Shaping a minibinder for a phage ABA sandwich domain

A protein surface that mixes charged side chains with aromatic and aliphatic ones poses a chemical problem: a binder must cover greasy patches without stranding charges away from water. This site on a phage ABA sandwich domain-containing protein from Bacillales is such a surface. All structures and outcomes here are computed predictions, and none comes from an experiment.

Target sequence: MIRLDFKMVSLYSASNGDLYILPRGISKKWGGAIIDLELPHFLESGYTDQMLESDVKQVVDDWNVMEPSEELKPSVIEKVVKVKGYVKAVKNMKYVSLEWNVEEGYTVIPTINSGKNGFDHLEDESISCGINLGAGALAQAIRTAIALSK

Starting binder: DEEEEKLAKIFNKVLEELKGKEAYPILIKELKRGPDLEPEMVKVMSEILKDYPDLLDEEEKEIVQEFVDEFDEELER

Predicted starting complex, target first:
């Protein structure tokens, strides 16, 4: 059962500043787990606020547009960076979770890369952007969350 | 593949059996927010082997232990 009032996006920021923006969907096979879809967006380091906001909004619109791969491995980020093994593929990356719902608007959540243990969400550092954003506000929130991530 | 289908059945059984227990909200949060399923499943399955082993029969324990062990070995390659 899909909740139309909730959407999620994965953002992976590489150490060189390149950004991977991945839509997500709900997996029936894996107990309703939320899994990245193979519809990646890529922004080279130096991307503008306008490019970032444009791509993020497109990826939000791709929420649950298809069922995720039923295969446990490989993940989408492994395929995109062409590295076998999730932990190795994201070793030097930061992850930011972006969430949206109709009541709260956008929330951007920084994380800590804990290697084998995955990414730990820094809930107390979450950035609530609200429903009615001025131009550039979402991009600033994302950049702040990336800077807070480890 | 046949081993992955068995793992998925065990996983879904565990989630269903844990409904109403203290651990369930935490497990569901990890599954819904984790950026990749595999490390989250390793955490969940490791916790089940430790804290709720009676949910699994011996064959299921072997499948889960192999899954966890394979993940750890993969990191060392």
């Amino acid at each position: 059962m899909i909740r139309l009032d909730f959407k999620m996006v994965s953002l992976y920021s590489a150490s060189n500043g390149d950004l991977y923006i991945l839509p997500r969907g709900i997996s029936k096979k894996w107990g309703g787990a939320i899994i990245d879809l193979e519809l990646p967006h890529f922004l080279e380091s130096g991307y503008t606020d306008q490019m970032l906001e444009s791509d993020v909004k497109q990826v939000v619109d791709d929420w649950n547009v298809m069922e995720p791969s039923e295969e446990l491995k490989p993940s989408v980020i492994e395929k995109v960076v062409k590295v076998k093994g999730y932990v190795k593929a994201v070793k030097n990356m930061k992850y930011v979770s972006l969430e949206w719902n109709v009541e709260e608007g956008y929330t951007v959540i920084p994380t800590i890369n804990s290697g084998k243990n995955g990414f730990d969400h820094l809930e107390d550092e979450s950035i609530s952007c609200g429903i009615n954003l001025g131009a550039g506000a979402l991009a600033q929130a994302i950049r702040t969350a990336i800077a807070l991530s480890k | 593949d046949e081993e992955e289908e068995k793992l998925a059945k065990i996983f879904n059984k565990v989630l269903e059996e844990l409904k109403g227990k203290e651990a369930y909200p935490i497990l569901i949060k990890e599954l819904k927010r984790g950026p990749d399923l595999e490390p989250e499943m390793v955490k969940v399955m490791s916790e089940i082997l430790k804290d709720y082993p009676d949910l699994l029969d011996e064959e299921e324990k072997e499948i889960v232990q192999e899954f966890v062990d394979e993940f750890d070995e993969e990191l060392e390659r």

The binder has 77 residues in four helices. Each mutant is made from, and compared with, the working design, meaning the best so far. Edited positions always belong to the binder.

1. What does P to A at position 35 do? This loop proline rests against target Y95 and F119, and its backbone hydrogen-bonds to target R24. The mutant ranks better and becomes the working design. Alanine keeps the same partners, while binder R33 loses its salt bridge to target E99. The contacts do not explain the gain, though removing the proline ring may relax the loop.

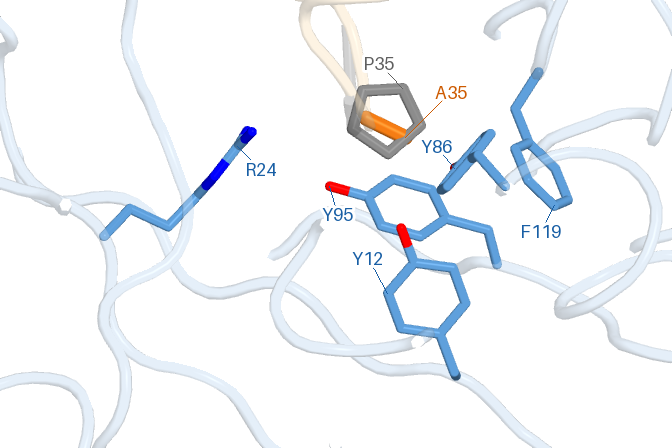
P to A at position 35 near target R24, Y95 and F119, with the old side chain gray, the new one orange and target residues blue. Each close-up shows one of several predicted models, with close polar atoms joined by dashes; the text goes by what most predictions agree on, which may be fewer bonds.

2. What about P to E at position 25 with I to M at position 28? Neither original residue, both in helix 2, has a steady contact with the target. The pair ranks far worse. The binder can no longer be placed reliably, so contacts offer no explanation, and neither edit can be singled out.

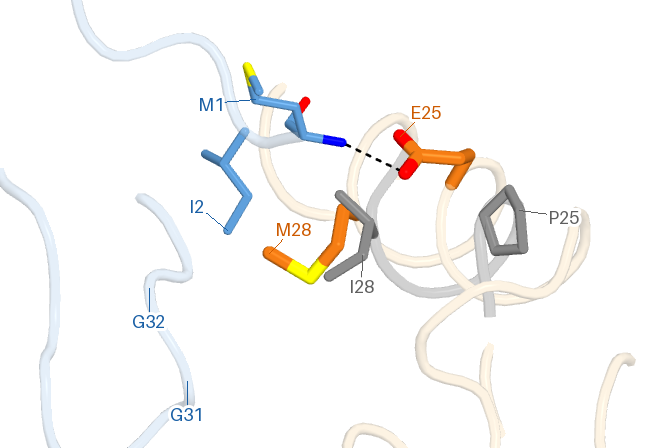
P to E at position 25 and I to M at position 28, with target M1, I2, G31 and G32.

3. How does G to D at position 34 fare alongside F to L at position 67? The loop glycine's backbone hydrogen-bonds to target R24, and the helix 4 phenylalanine leans on target L72. The combination is predicted to be very harmful, and the modelled binding arrangement becomes uncertain. The loop may need glycine's small size or backbone freedom, but losing the aromatic ring could also matter.

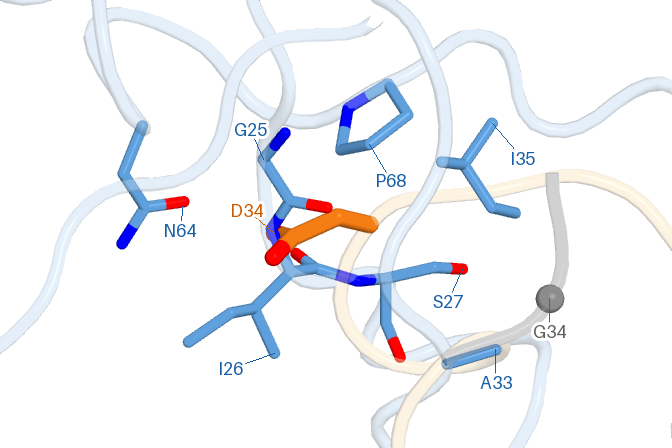
G to D at position 34, laid onto the earlier design's pose, with target G25, I26, S27, A33 and I35.

4. What happens with D to V at position 36, where the loop aspartate lies against target Y86? This single edit is far inferior by the score. No trustworthy model of the complex emerges. A branched, nonpolar side chain may be a poor match for the turn leading into helix 3.

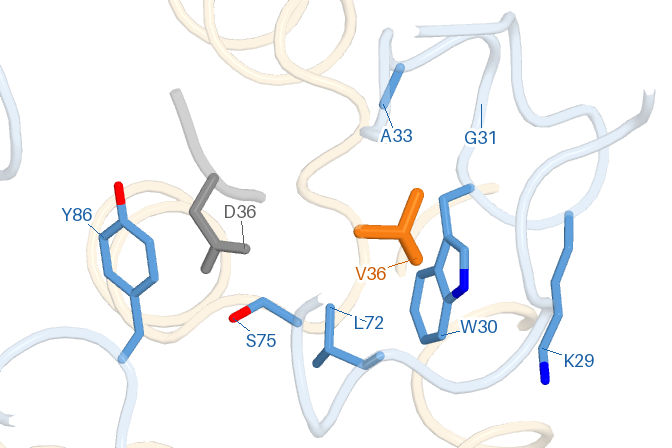
D to V at position 36, laid onto the earlier design's pose, with target W30, L72, S75 and Y86.

5. Where do K to Q at position 32 and E to R at position 38 lead? The helix 2 lysine touches target I34, and the helix 3 glutamate forms a salt bridge with target K73. The mutant ranks about the same and is not kept. Glutamine still meets target I34, while arginine lies along target L72 and K73 and pairs with target E78. One salt bridge may simply stand in for another.

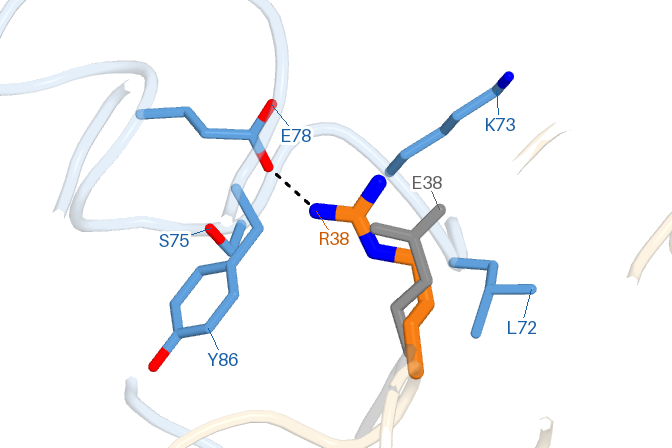
E to R at position 38, with target L72, K73 and E78.

6. What follows from E to D at position 4 plus P to A at position 39? The helix 1 glutamate pairs with target K29, touches target W30 and E71, and hydrogen-bonds to the backbone of target L72. The helix 3 proline sits against target Y86. This mutant ranks worse. Both new side chains only graze the target, and binder L37, E38 and M41 each lose some packing. A looser fit around helix 3 is a plausible cause, though the edits are not separated.

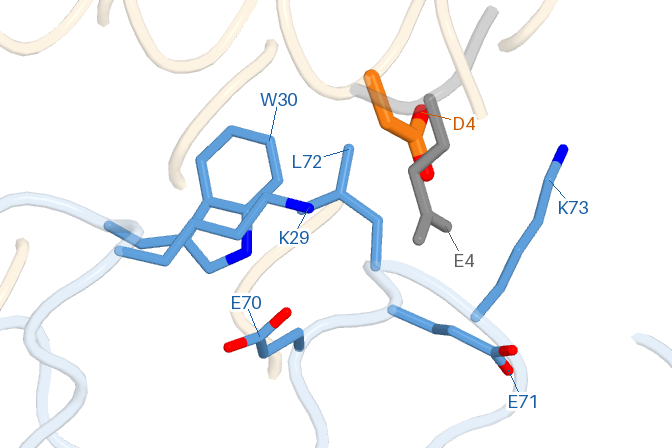
E to D at position 4, with target K29, W30, E71 and L72.

7. How do R to H at position 33 and A to L at position 35 compare with the working design? The arginine, ending helix 2, contacts target H121 and pairs with target E123, while the alanine meets target R24, Y95 and F119. The result is far inferior by the score. Histidine stays against target H121 without the salt bridge or backbone hydrogen bond, and leucine turns up beside target W30 and A33. That shift suggests leucine does not fit where alanine sits.

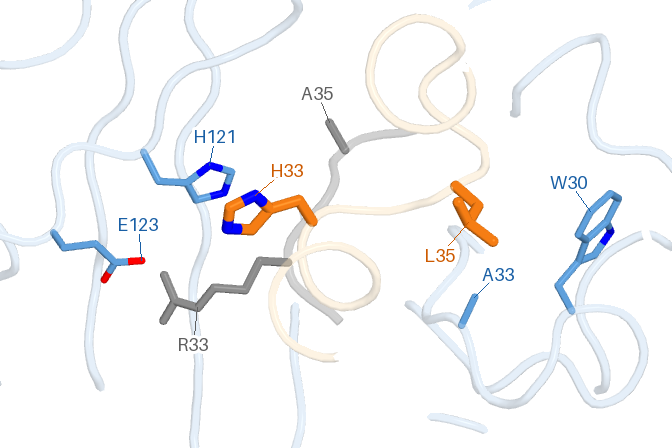
R to H at position 33 and A to L at position 35, with the old binder laid onto the new pose beside target W30, A33, H121 and E123.

8. What comes of E to D at position 5 with P to I at position 39? The helix 1 glutamate forms a salt bridge with target K29, and the proline touches target Y86. The pair is predicted to be helpful, and both edits are carried forward. Aspartate preserves the bridge, and isoleucine spans target Y86, N117 and G118, although binder E4 loses several contacts. Broader packing at position 39 is the likelier reason, but it is not tested alone.

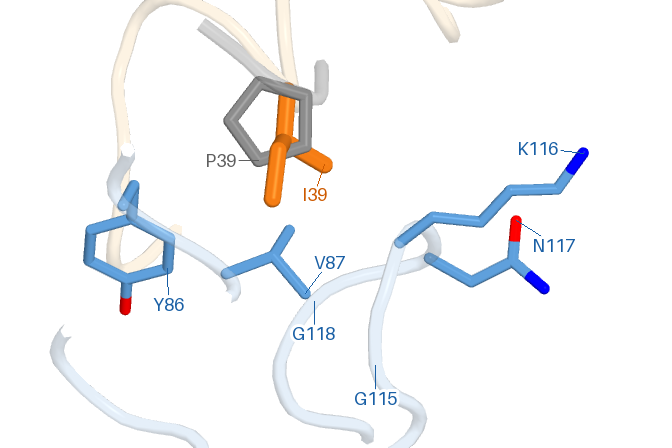
P to I at position 39, with target Y86, N117 and G118.

9. What if I to M at position 28 accompanies R to Y at position 33? The isoleucine has no lasting target contact, while the arginine now bridges target E99 and E123 and lies against target H121. The mutant is superior by the score, and both edits join the working design. Tyrosine nestles among target M8, I109 and H121 and hydrogen-bonds to target E99. Binder K32 gains contact with target M8 and a salt bridge to target E99. Since the new methionine only brushes target G31, the ring and its neighbor probably matter more.

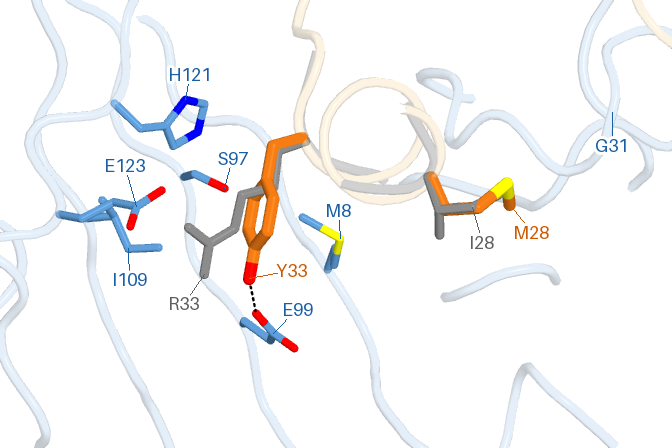
R to Y at position 33 and I to M at position 28, with target M8, G31, E99, I109 and H121.

10. How does the design respond to K to I at position 32 and F to Y at position 71? The lysine lies across target F6, M8 and I34 and pairs with target E99, while the helix 4 phenylalanine skims target K116. The mutant ranks worse. Isoleucine holds only target I34, and binder Y33 loses its hydrogen bond to target E99. The new tyrosine hardly reaches the target, so the lost polar contacts to E99 look like the main cost.

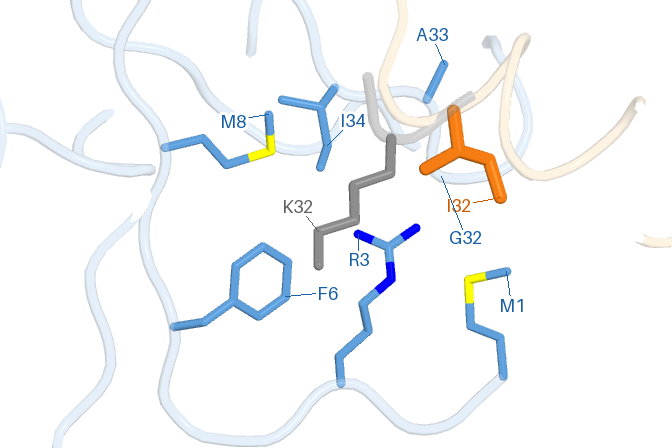
K to I at position 32, with target F6, M8 and I34.

11. What is the effect of E to D at position 4 with D to N at position 36? The glutamate now contacts target L72, and the aspartate touches target Y86 near the like charge of target E78. The edits are predicted to be harmless but bring no gain, so neither is kept. Both replacements retain their partners, and binder D4 adds target W30. Asparagine removes the like-charge pairing, which may therefore cost little.

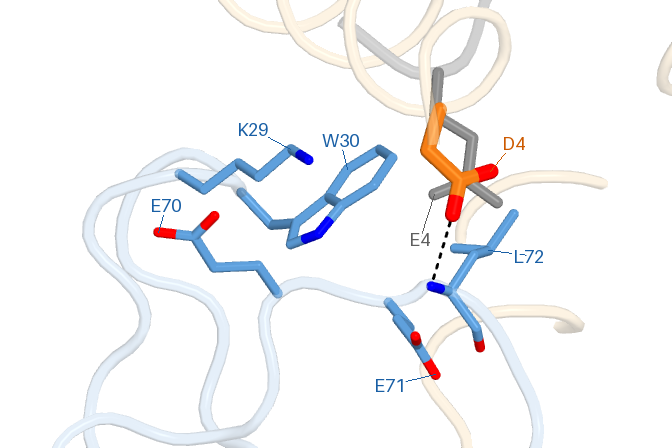
E to D at position 4, with target K29, W30 and L72.

12. What do V to I at position 68 and L to A at position 75 do in helix 4? The valine has no regular target partner, and the leucine covers target V87 and K116. The ranking is essentially unchanged, and the working design stays. Isoleucine finds no steady partner either. Alanine gives up target V87, while binder F71 settles against target K116, perhaps compensating.

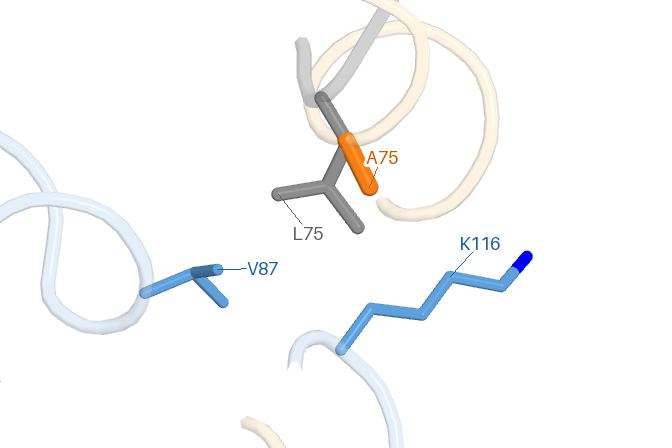
L to A at position 75, with target V87 and K116.

13. How does F to L at position 11 combine with D to N at position 36? The helix 1 phenylalanine rests on target W30, and the aspartate on target Y86. The mutant is about level by the score and is set aside. Both contacts survive, suggesting that a smaller hydrophobic side chain suffices at position 11 and that position 36 can do without a charge.

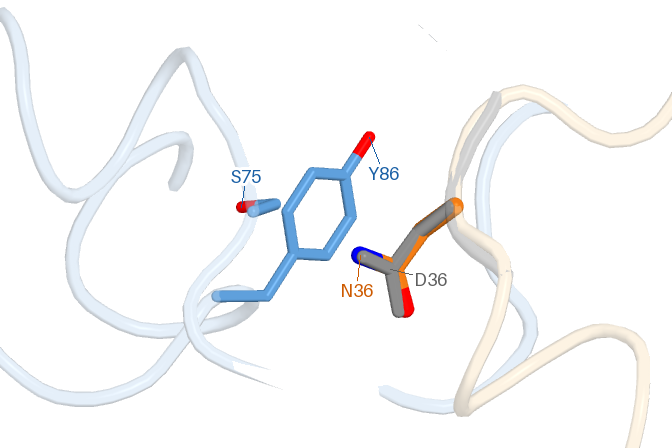
D to N at position 36, with target S75 and Y86.

14. What about A to M at position 35 together with E to N at position 38? The alanine touches target Y95, while the glutamate meets target L72 and pairs with target K73. This mutant ranks far worse. Methionine reaches target Y86, Y95, F119 and H121, but asparagine cannot keep the salt bridge, and binder Y33 loses its hydrogen bond to target E99. The added bulk may displace the loop, though the missing charge could contribute too.

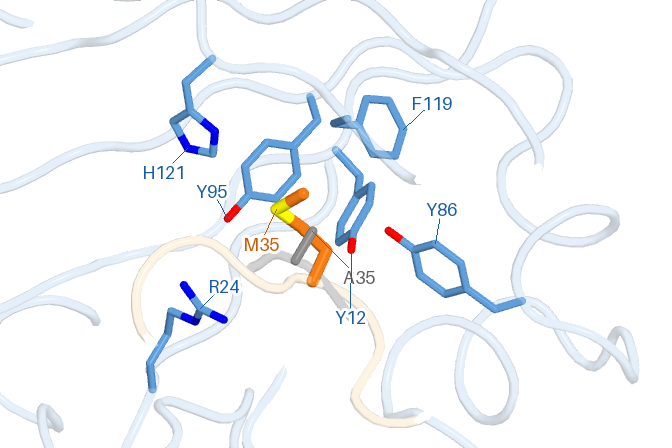
A to M at position 35, with target Y86, Y95, F119 and H121.

15. What happens when P to E at position 25 is paired with F to Y at position 71? The proline makes no steady target contact, and the phenylalanine only skims target K116. The pair is predicted to be harmless, with no gain, and is not adopted. Glutamate finds no lasting partner, while tyrosine hydrogen-bonds to the backbone of target K116. Both edits of mutant 2 are thus tolerated elsewhere, so that loss may depend on their combination or on the earlier background.

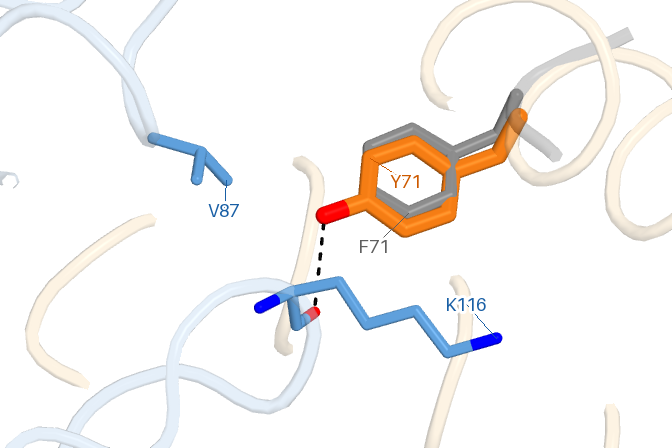
F to Y at position 71, with target V87 and K116.

16. How does L to V at position 75 fare, given that the leucine contacts target V87 and K116? It ranks about the same, leaving the working design in place. Valine keeps only target K116, as alanine does, which suggests that reaching target V87 adds little.

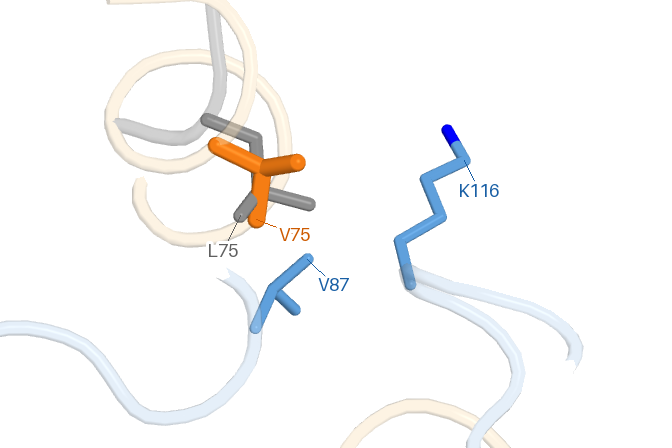
L to V at position 75, with target V87 and K116.

The best design overall is mutant 9, which carries D5, M28, Y33, A35 and I39. It ranks far better than the start, and its predicted interface is confident.

Final binder: DEEEDKLAKIFNKVLEELKGKEAYPILMKELKYGADLEIEMVKVMSEILKDYPDLLDEEEKEIVQEFVDEFDEELER

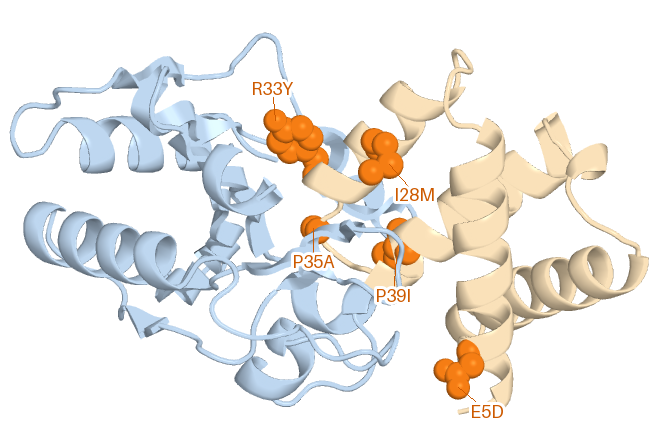
The whole final complex, with the target pale blue, the binder pale orange and the side chains that differ from the start as orange spheres.

The predictions favor a closely fitted stretch from binder position 32 to 39. Lysine at 32 and tyrosine at 33 cover the hydrophobic patch around target M8 while offering polar partners to target E99. The loop fares best with glycine at 34 beside target R24, alanine at 35 against target Y95, and aspartate or asparagine at 36. Position 38 accepts a long charged side chain that reaches target K73 or E78, and isoleucine at 39 spans target Y86, N117 and G118. Around this stretch, hydrophobic binder residues such as F11, L37 and M41 cover target W30, while position 75 tolerates smaller side chains.

The predictions disfavor valine at 36 most directly. Paired edits also argue against bulk at 35, aspartate at 34, alanine at 39, and giving up the polar contacts to target E99, even when a mutant touches more of the target.